The starting design was an antibody Fv that sat across strands and loops of a DUF736 domain-containing protein from Pseudomonadota. All structures and binding effects described here were predicted, not measured.

Target: MKIGQIVKTANGFEGTLHTLTVKASLQLVPTESDNEKAPGFRVMADGIEIGAAWEKTSKADKPYLSVKLDDPAFPAPVYAVASVPADGEASDLRFERQKKKKED

Starting design, numbered sequentially along each chain: VH: QVQLVQSGAEVKKPGSSVKVSCKASGGSFSDHAYHWVRQAPGQGLEWIGRILPIYGTTNYNQKFKGRATITADKSTSTAYMELSSLRSEDTAVYYCARGASNVIRLLKYWGQGTLVTVSS VL: QIQLTQSPSSLSASVGDRVTITCSASSSVTFIYWYQQKPGKAPKAWIYYDYVLRSGVPSRFSGSGSGTDYTLTISSLQPEDFATYYCQQSDGGSSTFGGGTKVEIK

A model of the two together, with the target as the first chain:
Amino acid sequence: MKIGQIVKTANGFEGTLHTLTVKASLQLVPTESDNEKAPGFRVMADGIEIGAAWEKTSKADKPYLSVKLDDPAFPAPVYAVASVPADGEASDLRFERQKKKKED
Amino acid sequence: QVQLVQSGAEVKKPGSSVKVSCKASGGSFSDHAYHWVRQAPGQGLEWIGRILPIYGTTNYNQKFKGRATITADKSTSTAYMELSSLRSEDTAVYYCARGASNVIRLLKYWGQGTLVTVSS
Amino acid sequence: QIQLTQSPSSLSASVGDRVTITCSASSSVTFIYWYQQKPGKAPKAWIYYDYVLRSGVPSRFSGSGSGTDYTLTISSLQPEDFATYYCQQSDGGSSTFGGGTKVEIK
Repeated sequence: MKIGQIVKTANGFEGTLHTLTVKASLQLVPTESDNEKAPGFRVMADGIEIGAAWEKTSKADKPYLSVKLDDPAFPAPVYAVASVPADGEASDLRFERQKKKKED
Repeated sequence: QVQLVQSGAEVKKPGSSVKVSCKASGGSFSDHAYHWVRQAPGQGLEWIGRILPIYGTTNYNQKFKGRATITADKSTSTAYMELSSLRSEDTAVYYCARGASNVIRLLKYWGQGTLVTVSS
Repeated sequence: QIQLTQSPSSLSASVGDRVTITCSASSSVTFIYWYQQKPGKAPKAWIYYDYVLRSGVPSRFSGSGSGTDYTLTISSLQPEDFATYYCQQSDGGSSTFGGGTKVEIK
């Protein structure tokens, strides 16, 4: 399910988040860290940091962004993926449903 | 503290093959891309290819397709590059490099390099 | 395959000079990565995602650009900046390096 889209800009990626209840401008801003587990991007929604993104490689050897959106107002984190867009192209930001973990 | 340690220098005759090893330590092995890059004396860097061991997926510079074979052994945390039908212009230092977890196309960690000399 | 052309191939400059290295791609690329290599050593990752400095890289280094044209700039050249600099791209399933720019201190 598409919940937005992103494009490459000079400062990372820009895009939109558009769900039934949320409309926002997104910015994915590259970050620096020696910690290999740290995200490569911060995700800003209308100037507010709401998440992070990691660049990953698919089984087909294609780069994609794994996006986690987690605002204190959200009841749970929202996970999404997008192919890494080439300059001048847009990629769909697609909602990724997470399997529930068993609770014991 | 990620380290990539390569096999030692080799002298080869034209028409033979060479297989260079790259043992990784200090982190997980299978979920990172391992790249091979060579540098002829006084020349620039030339990308040969990469492997992502978790899937076994490889990608090669078209120039080396048919001559280069990149493999990985998860049990020993070792990547390999084999180059066949060697010529004098294959004389170079061969580097292995590991991608970064969070910047997957950045060659963040490099081996010490392996000199391969091809001469008759 | 996307070709990267670096310019100049070599340069000499004085300590304190501003140095600019260019990297031109044959077609648009998503990101450029920069590497520093000193003689006899493996390359070091230097700048990634066009402009992000790797930890430990002095702030006198900067990267910029988009599409096909990218630059690495040293705002005030220091003696330790003597090295060869390479750009790299990784679009389209294969990677390529520029030809390198050797920076020599006068």

Heavy-chain CDR-H3 surrounded target Glu36 with Arg98, Ser101, Asn102, Lys108 and Tyr109, while CDR-H2 held target Asp61 through Arg50 and Asn59. Light-chain Phe31 and Tyr49 covered a nonpolar patch formed by target Phe13, Pro30 and Phe41, and light-chain Asp50 made a salt bridge with target Lys8. This design was the first reference.

There was reason to expect that heavy-chain Y55N with G99P made binding much weaker. In CDR-H2, Tyr55 had rested against target Ser58 and Lys59, while Gly99 in CDR-H3 had no lasting contact. The variant could not be placed reliably. Lost ring packing or a proline-distorted loop could each have been responsible.

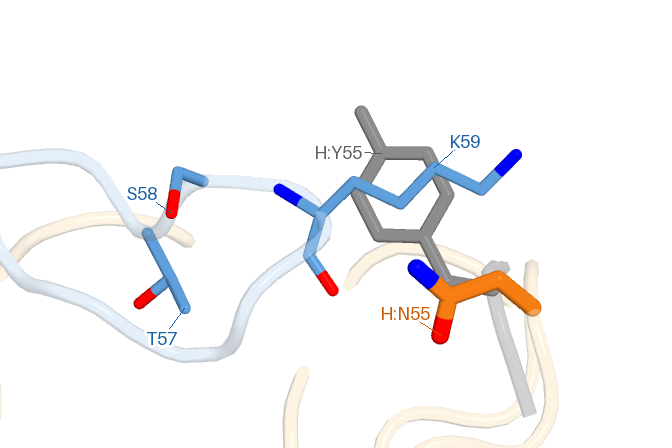
Heavy-chain Y55N overlaid on the reference pose, with the old side chain gray, the new one orange, and target Thr57, Ser58 and Lys59 blue. Throughout, dashed lines are the polar contacts of just the one model drawn; the text goes by what most predictions agree on, which may be fewer bonds.

Predicted effect on affinity, light-chain V52L: detrimental. This CDR-L2 valine had fitted against target Pro30 and Glu32. Leucine is also nonpolar but reaches farther, so shape may have been the problem, although its contacts remained uncertain.

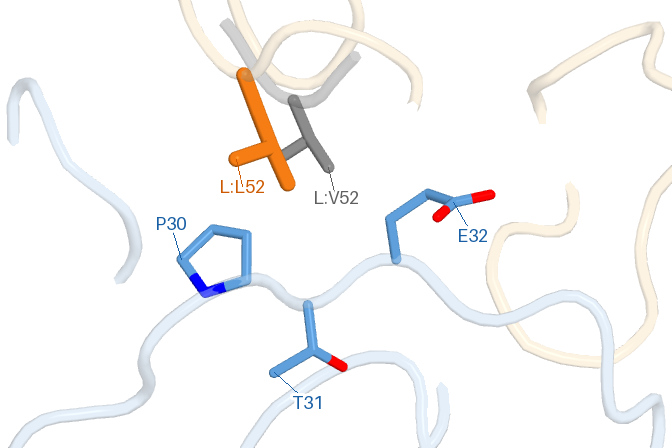
Light-chain V52L beside target Pro30, Thr31 and Glu32.

The complex bearing heavy-chain N102R was likely far looser than the reference. Asn102 had touched target Glu36 and hydrogen-bonded to the backbone of Ala38. No dependable pose emerged with arginine, which was perhaps too long to keep that bond, however attractive its charge near an acidic loop.

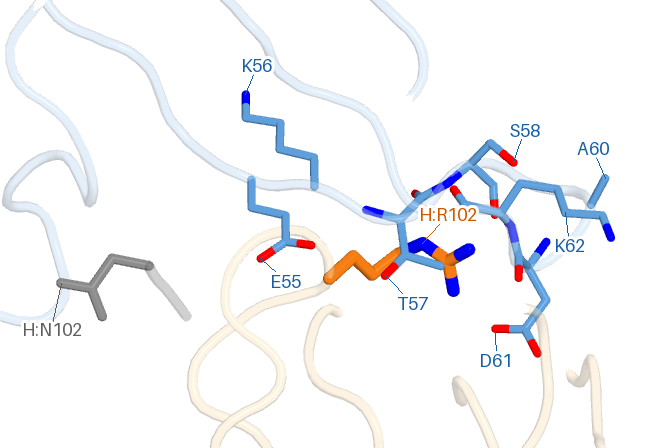
Heavy-chain N102R overlaid on the reference pose, near target Glu55 to Ser58 and Ala60 to Lys62.

The short version for light-chain L53H: likely much worse binding. Leu53 in CDR-L2 had only grazed target Glu32, and the variant's placement was unclear, so the contacts did not explain the loss.

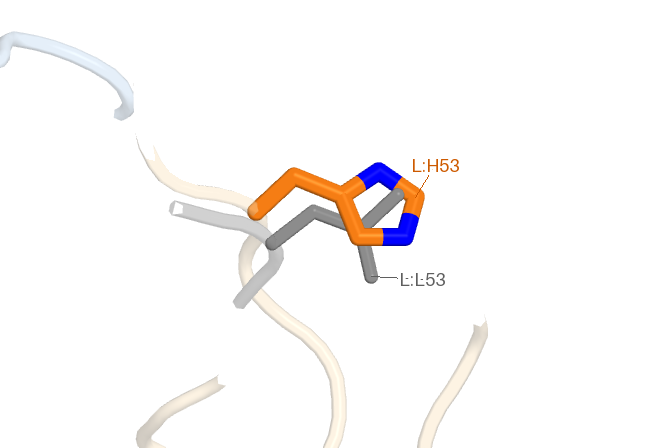
Light-chain L53H, with no target residue close enough to draw.

Light-chain V52H was expected to weaken binding. A flat, polar ring probably suited target Pro30 and Glu32 less well than the compact valine had, but the model was too uncertain to show how.

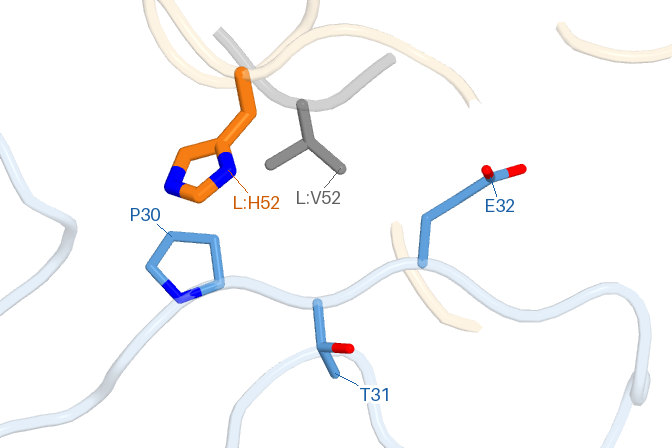
Light-chain V52H beside target Pro30, Thr31 and Glu32.

The computed effect of light-chain V52Y on affinity was strongly detrimental. No trustworthy arrangement replaced valine's contacts with target Pro30 and Glu32. All three substitutes were larger than valine and the largest fared worst, suggesting limited room.

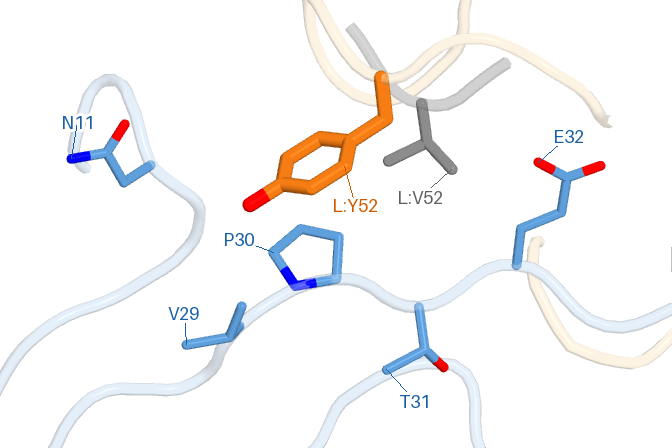
Light-chain V52Y with target Asn11 and Val29 to Glu32.

With heavy-chain Y55G, the complex was likely far looser than the reference. The mutation removed the ring that had lain on target Ser58 and Lys59, and the pose became uncertain. That packing probably mattered, though glycine may also have made the loop too flexible.

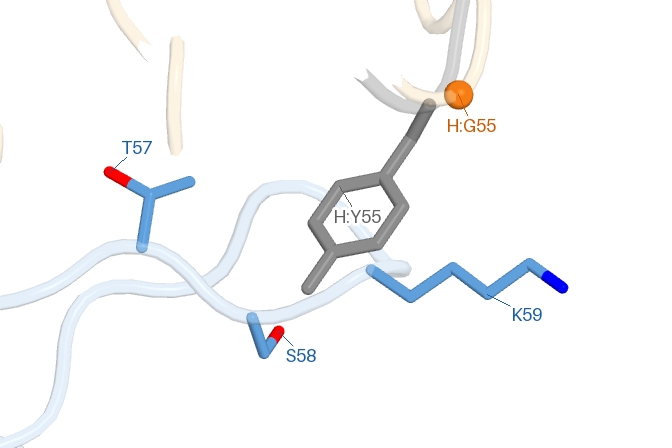
Heavy-chain Y55G overlaid on the reference pose, beside target Thr57, Ser58 and Lys59.

The short version for heavy-chain L107I: likely better binding. Neither side chain at this CDR-H3 position kept contact with the target. Nearby, heavy-chain Asn102 traded its packing on target Glu36 for Pro39 and Gly40, adding a hydrogen bond to the Pro39 backbone. Light-chain Tyr49 lost its hydrogen bond to target Glu55, and light-chain Val52 its contact with target Glu32. Isoleucine branches closer to the backbone and may have repositioned the loop. This design became the reference.

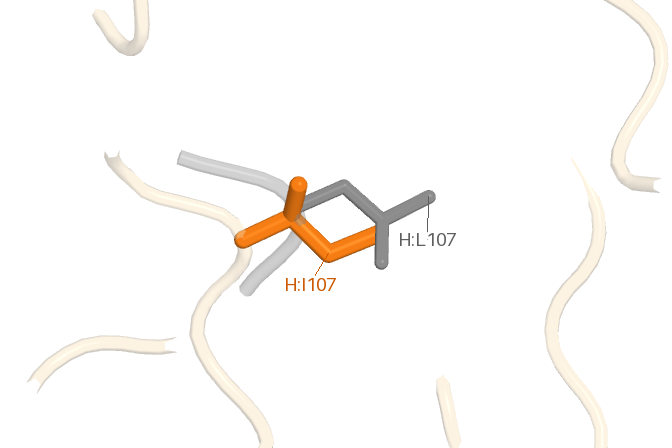
Heavy-chain L107I, with no target residue within drawing distance.

There was reason to expect much weaker binding from heavy-chain Y109L with light-chain Y48P. Heavy-chain Tyr109 had packed against and hydrogen-bonded to target Glu36, and light-chain Tyr48, in the framework, had leaned on target Glu32. The new contacts could not be established. Leucine lacks the hydroxyl and proline could have strained the framework, but their effects were not separated.

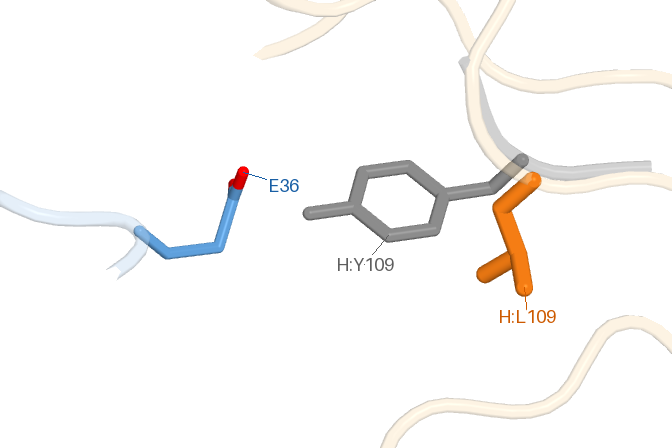
Heavy-chain Y109L overlaid on the reference pose, beside target Glu36.

Predicted effect on affinity, heavy-chain Y55W with light-chain L53E: strongly detrimental. No reliable pose resulted. Tryptophan may have fitted poorly where tyrosine met target Ser58 and Lys59, or glutamate may have been repelled by target Glu32, which leucine had brushed.

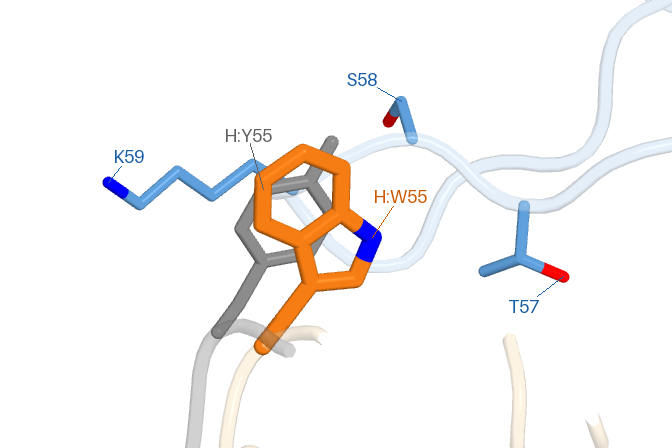
Heavy-chain Y55W beside target Thr57, Ser58 and Lys59.

The complex bearing light-chain S94P was likely tighter than the reference. This CDR-L3 position had no persistent target contact before or after. However, heavy-chain Leu52 gained packing on target Asp61, and heavy-chain Thr57 a hydrogen bond to the backbone of target Lys59. Proline may have stiffened its loop and helped seat CDR-H2 indirectly. The mutation joined L107I in the reference.

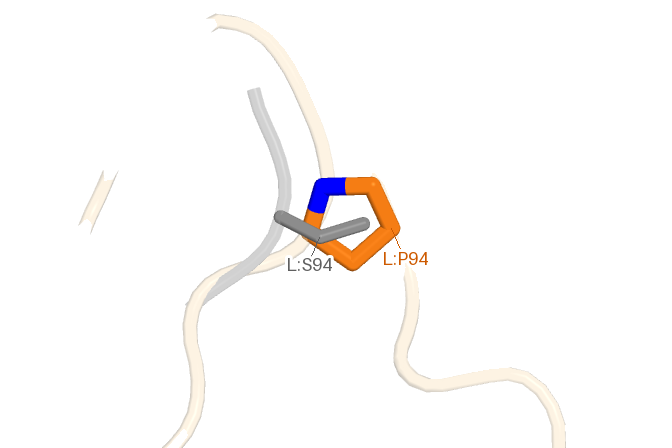
Light-chain S94P, with no target residue near enough to show.

The short version for heavy-chain Y55Q with I104Y: likely worse binding. Gln55 replaced the ring's packing with a hydrogen bond to the backbone of target Ser58. In CDR-H3, Ile104 had lain along target Glu55, Lys56 and Thr57, bonding backbone to backbone with Glu55, whereas Tyr104 touched only Thr57. The contacts gained with S94P disappeared, as did a backbone hydrogen bond from heavy-chain Arg105 to target Glu55. Either mutation could have loosened the fit along this strand.

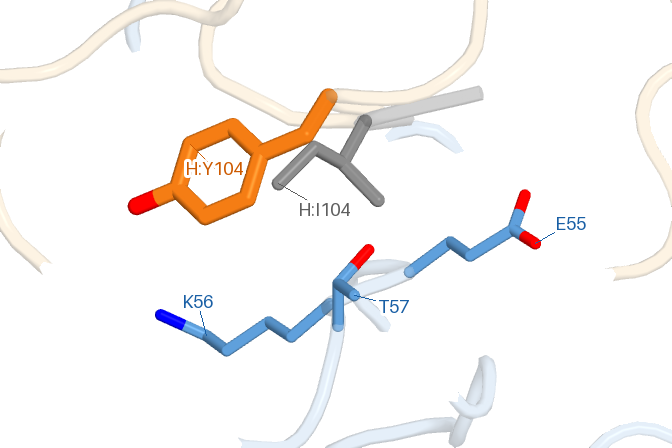
Heavy-chain I104Y beside target Glu55, Lys56 and Thr57.

Heavy-chain I104P with light-chain R54V was expected to make binding much stronger. Heavy-chain Pro104 touched only target Glu55, without isoleucine's backbone bond, and light-chain Val54 gave up arginine's faint contact with target Glu32. Heavy-chain Arg105, however, gained a salt bridge to target Asp61 and a hydrogen bond to its backbone. Heavy-chain Asn102 returned to target Glu36, losing its packing on Pro39 and Gly40 and a backbone bond to Glu55. Proline may have shaped CDR-H3 to present Arg105, but neither mutation was tested alone. Both entered the reference.

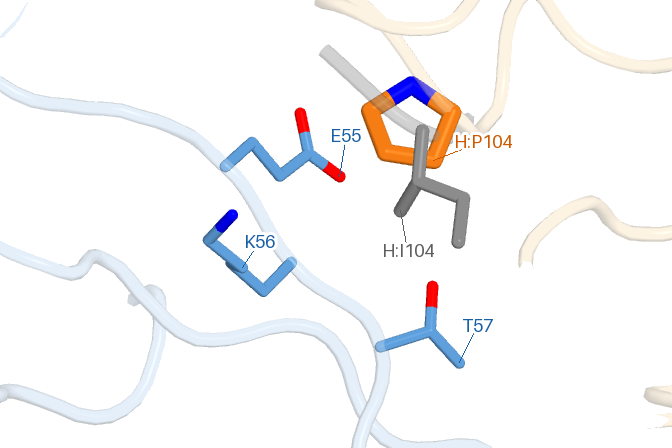
Heavy-chain I104P beside target Glu55, Lys56 and Thr57.

Effect on affinity, light-chain V54K: essentially none expected. Like valine, lysine made no lasting target contact from this CDR-L2 position. Heavy-chain Arg50 added packing on target Asp61 and the light-chain Gly92 backbone bonded to target Lys62, without evident benefit. Removing a positive charge here was therefore unlikely to explain the preceding gain. Valine stayed.

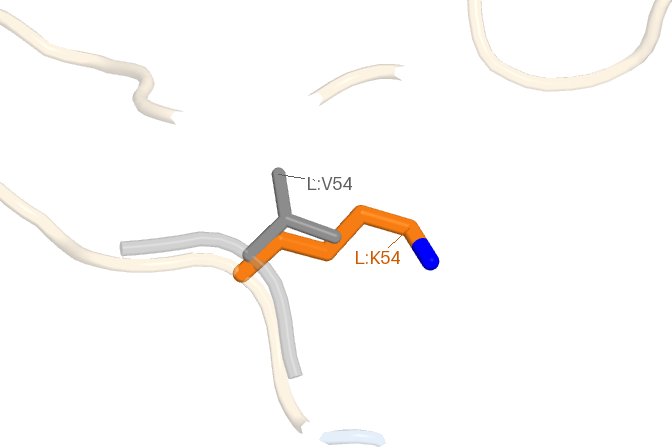
Light-chain V54K, with no target residue close enough to draw.

The complex bearing light-chain D91M was likely about as tight as the reference. Methionine reached from CDR-L3 to target Pro63, whereas aspartate had no regular partner. The added nonpolar contact apparently counted for little, and the mutation was not kept.

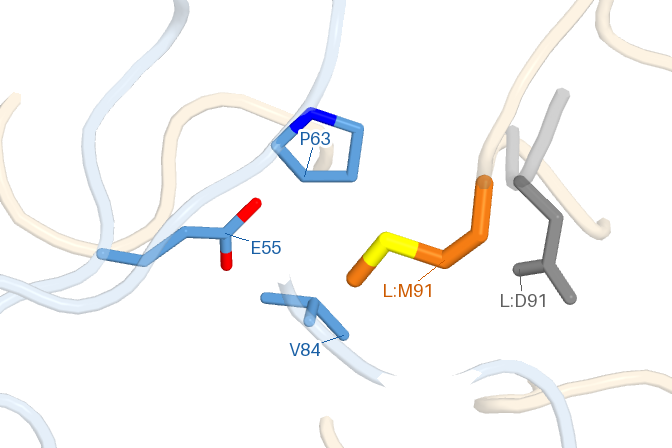
Light-chain D91M with target Glu55, Pro63 and Val84.

The best design carried heavy-chain I104P and L107I with light-chain R54V and S94P. It had a confidently modelled interface and was predicted to bind far better than the start.

Final design: VH: QVQLVQSGAEVKKPGSSVKVSCKASGGSFSDHAYHWVRQAPGQGLEWIGRILPIYGTTNYNQKFKGRATITADKSTSTAYMELSSLRSEDTAVYYCARGASNVPRLIKYWGQGTLVTVSS VL: QIQLTQSPSSLSASVGDRVTITCSASSSVTFIYWYQQKPGKAPKAWIYYDYVLVSGVPSRFSGSGSGTDYTLTISSLQPEDFATYYCQQSDGGPSTFGGGTKVEIK

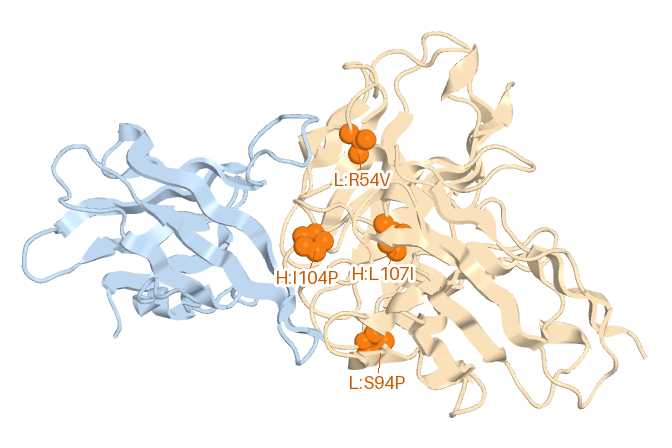
The final complex, with the target pale blue, the binder pale orange and the mutated side chains as orange spheres.

The predictions favored positive charges and hydrogen-bond donors around two acidic target residues: heavy-chain Arg98, Ser101, Lys108 and Tyr109 at Glu36, and heavy-chain Arg50, Asn59 and Arg105 at Asp61. Aromatic light-chain Phe31 and Tyr49 on the nonpolar patch, and acidic light-chain Asp50 opposite target Lys8, persisted but were never varied. Among the options tried, the models preferred tyrosine at heavy-chain 55, the short, polar asparagine at heavy-chain 102, compact valine at light-chain 52 and leucine at light-chain 53. They disfavored extra bulk at light-chain 52 or heavy-chain 102, and every design that replaced heavy-chain Tyr55. Predicted gains came with prolines and beta-branched side chains at loop positions that ended up touching the target little or not at all, probably by improving how other residues met it.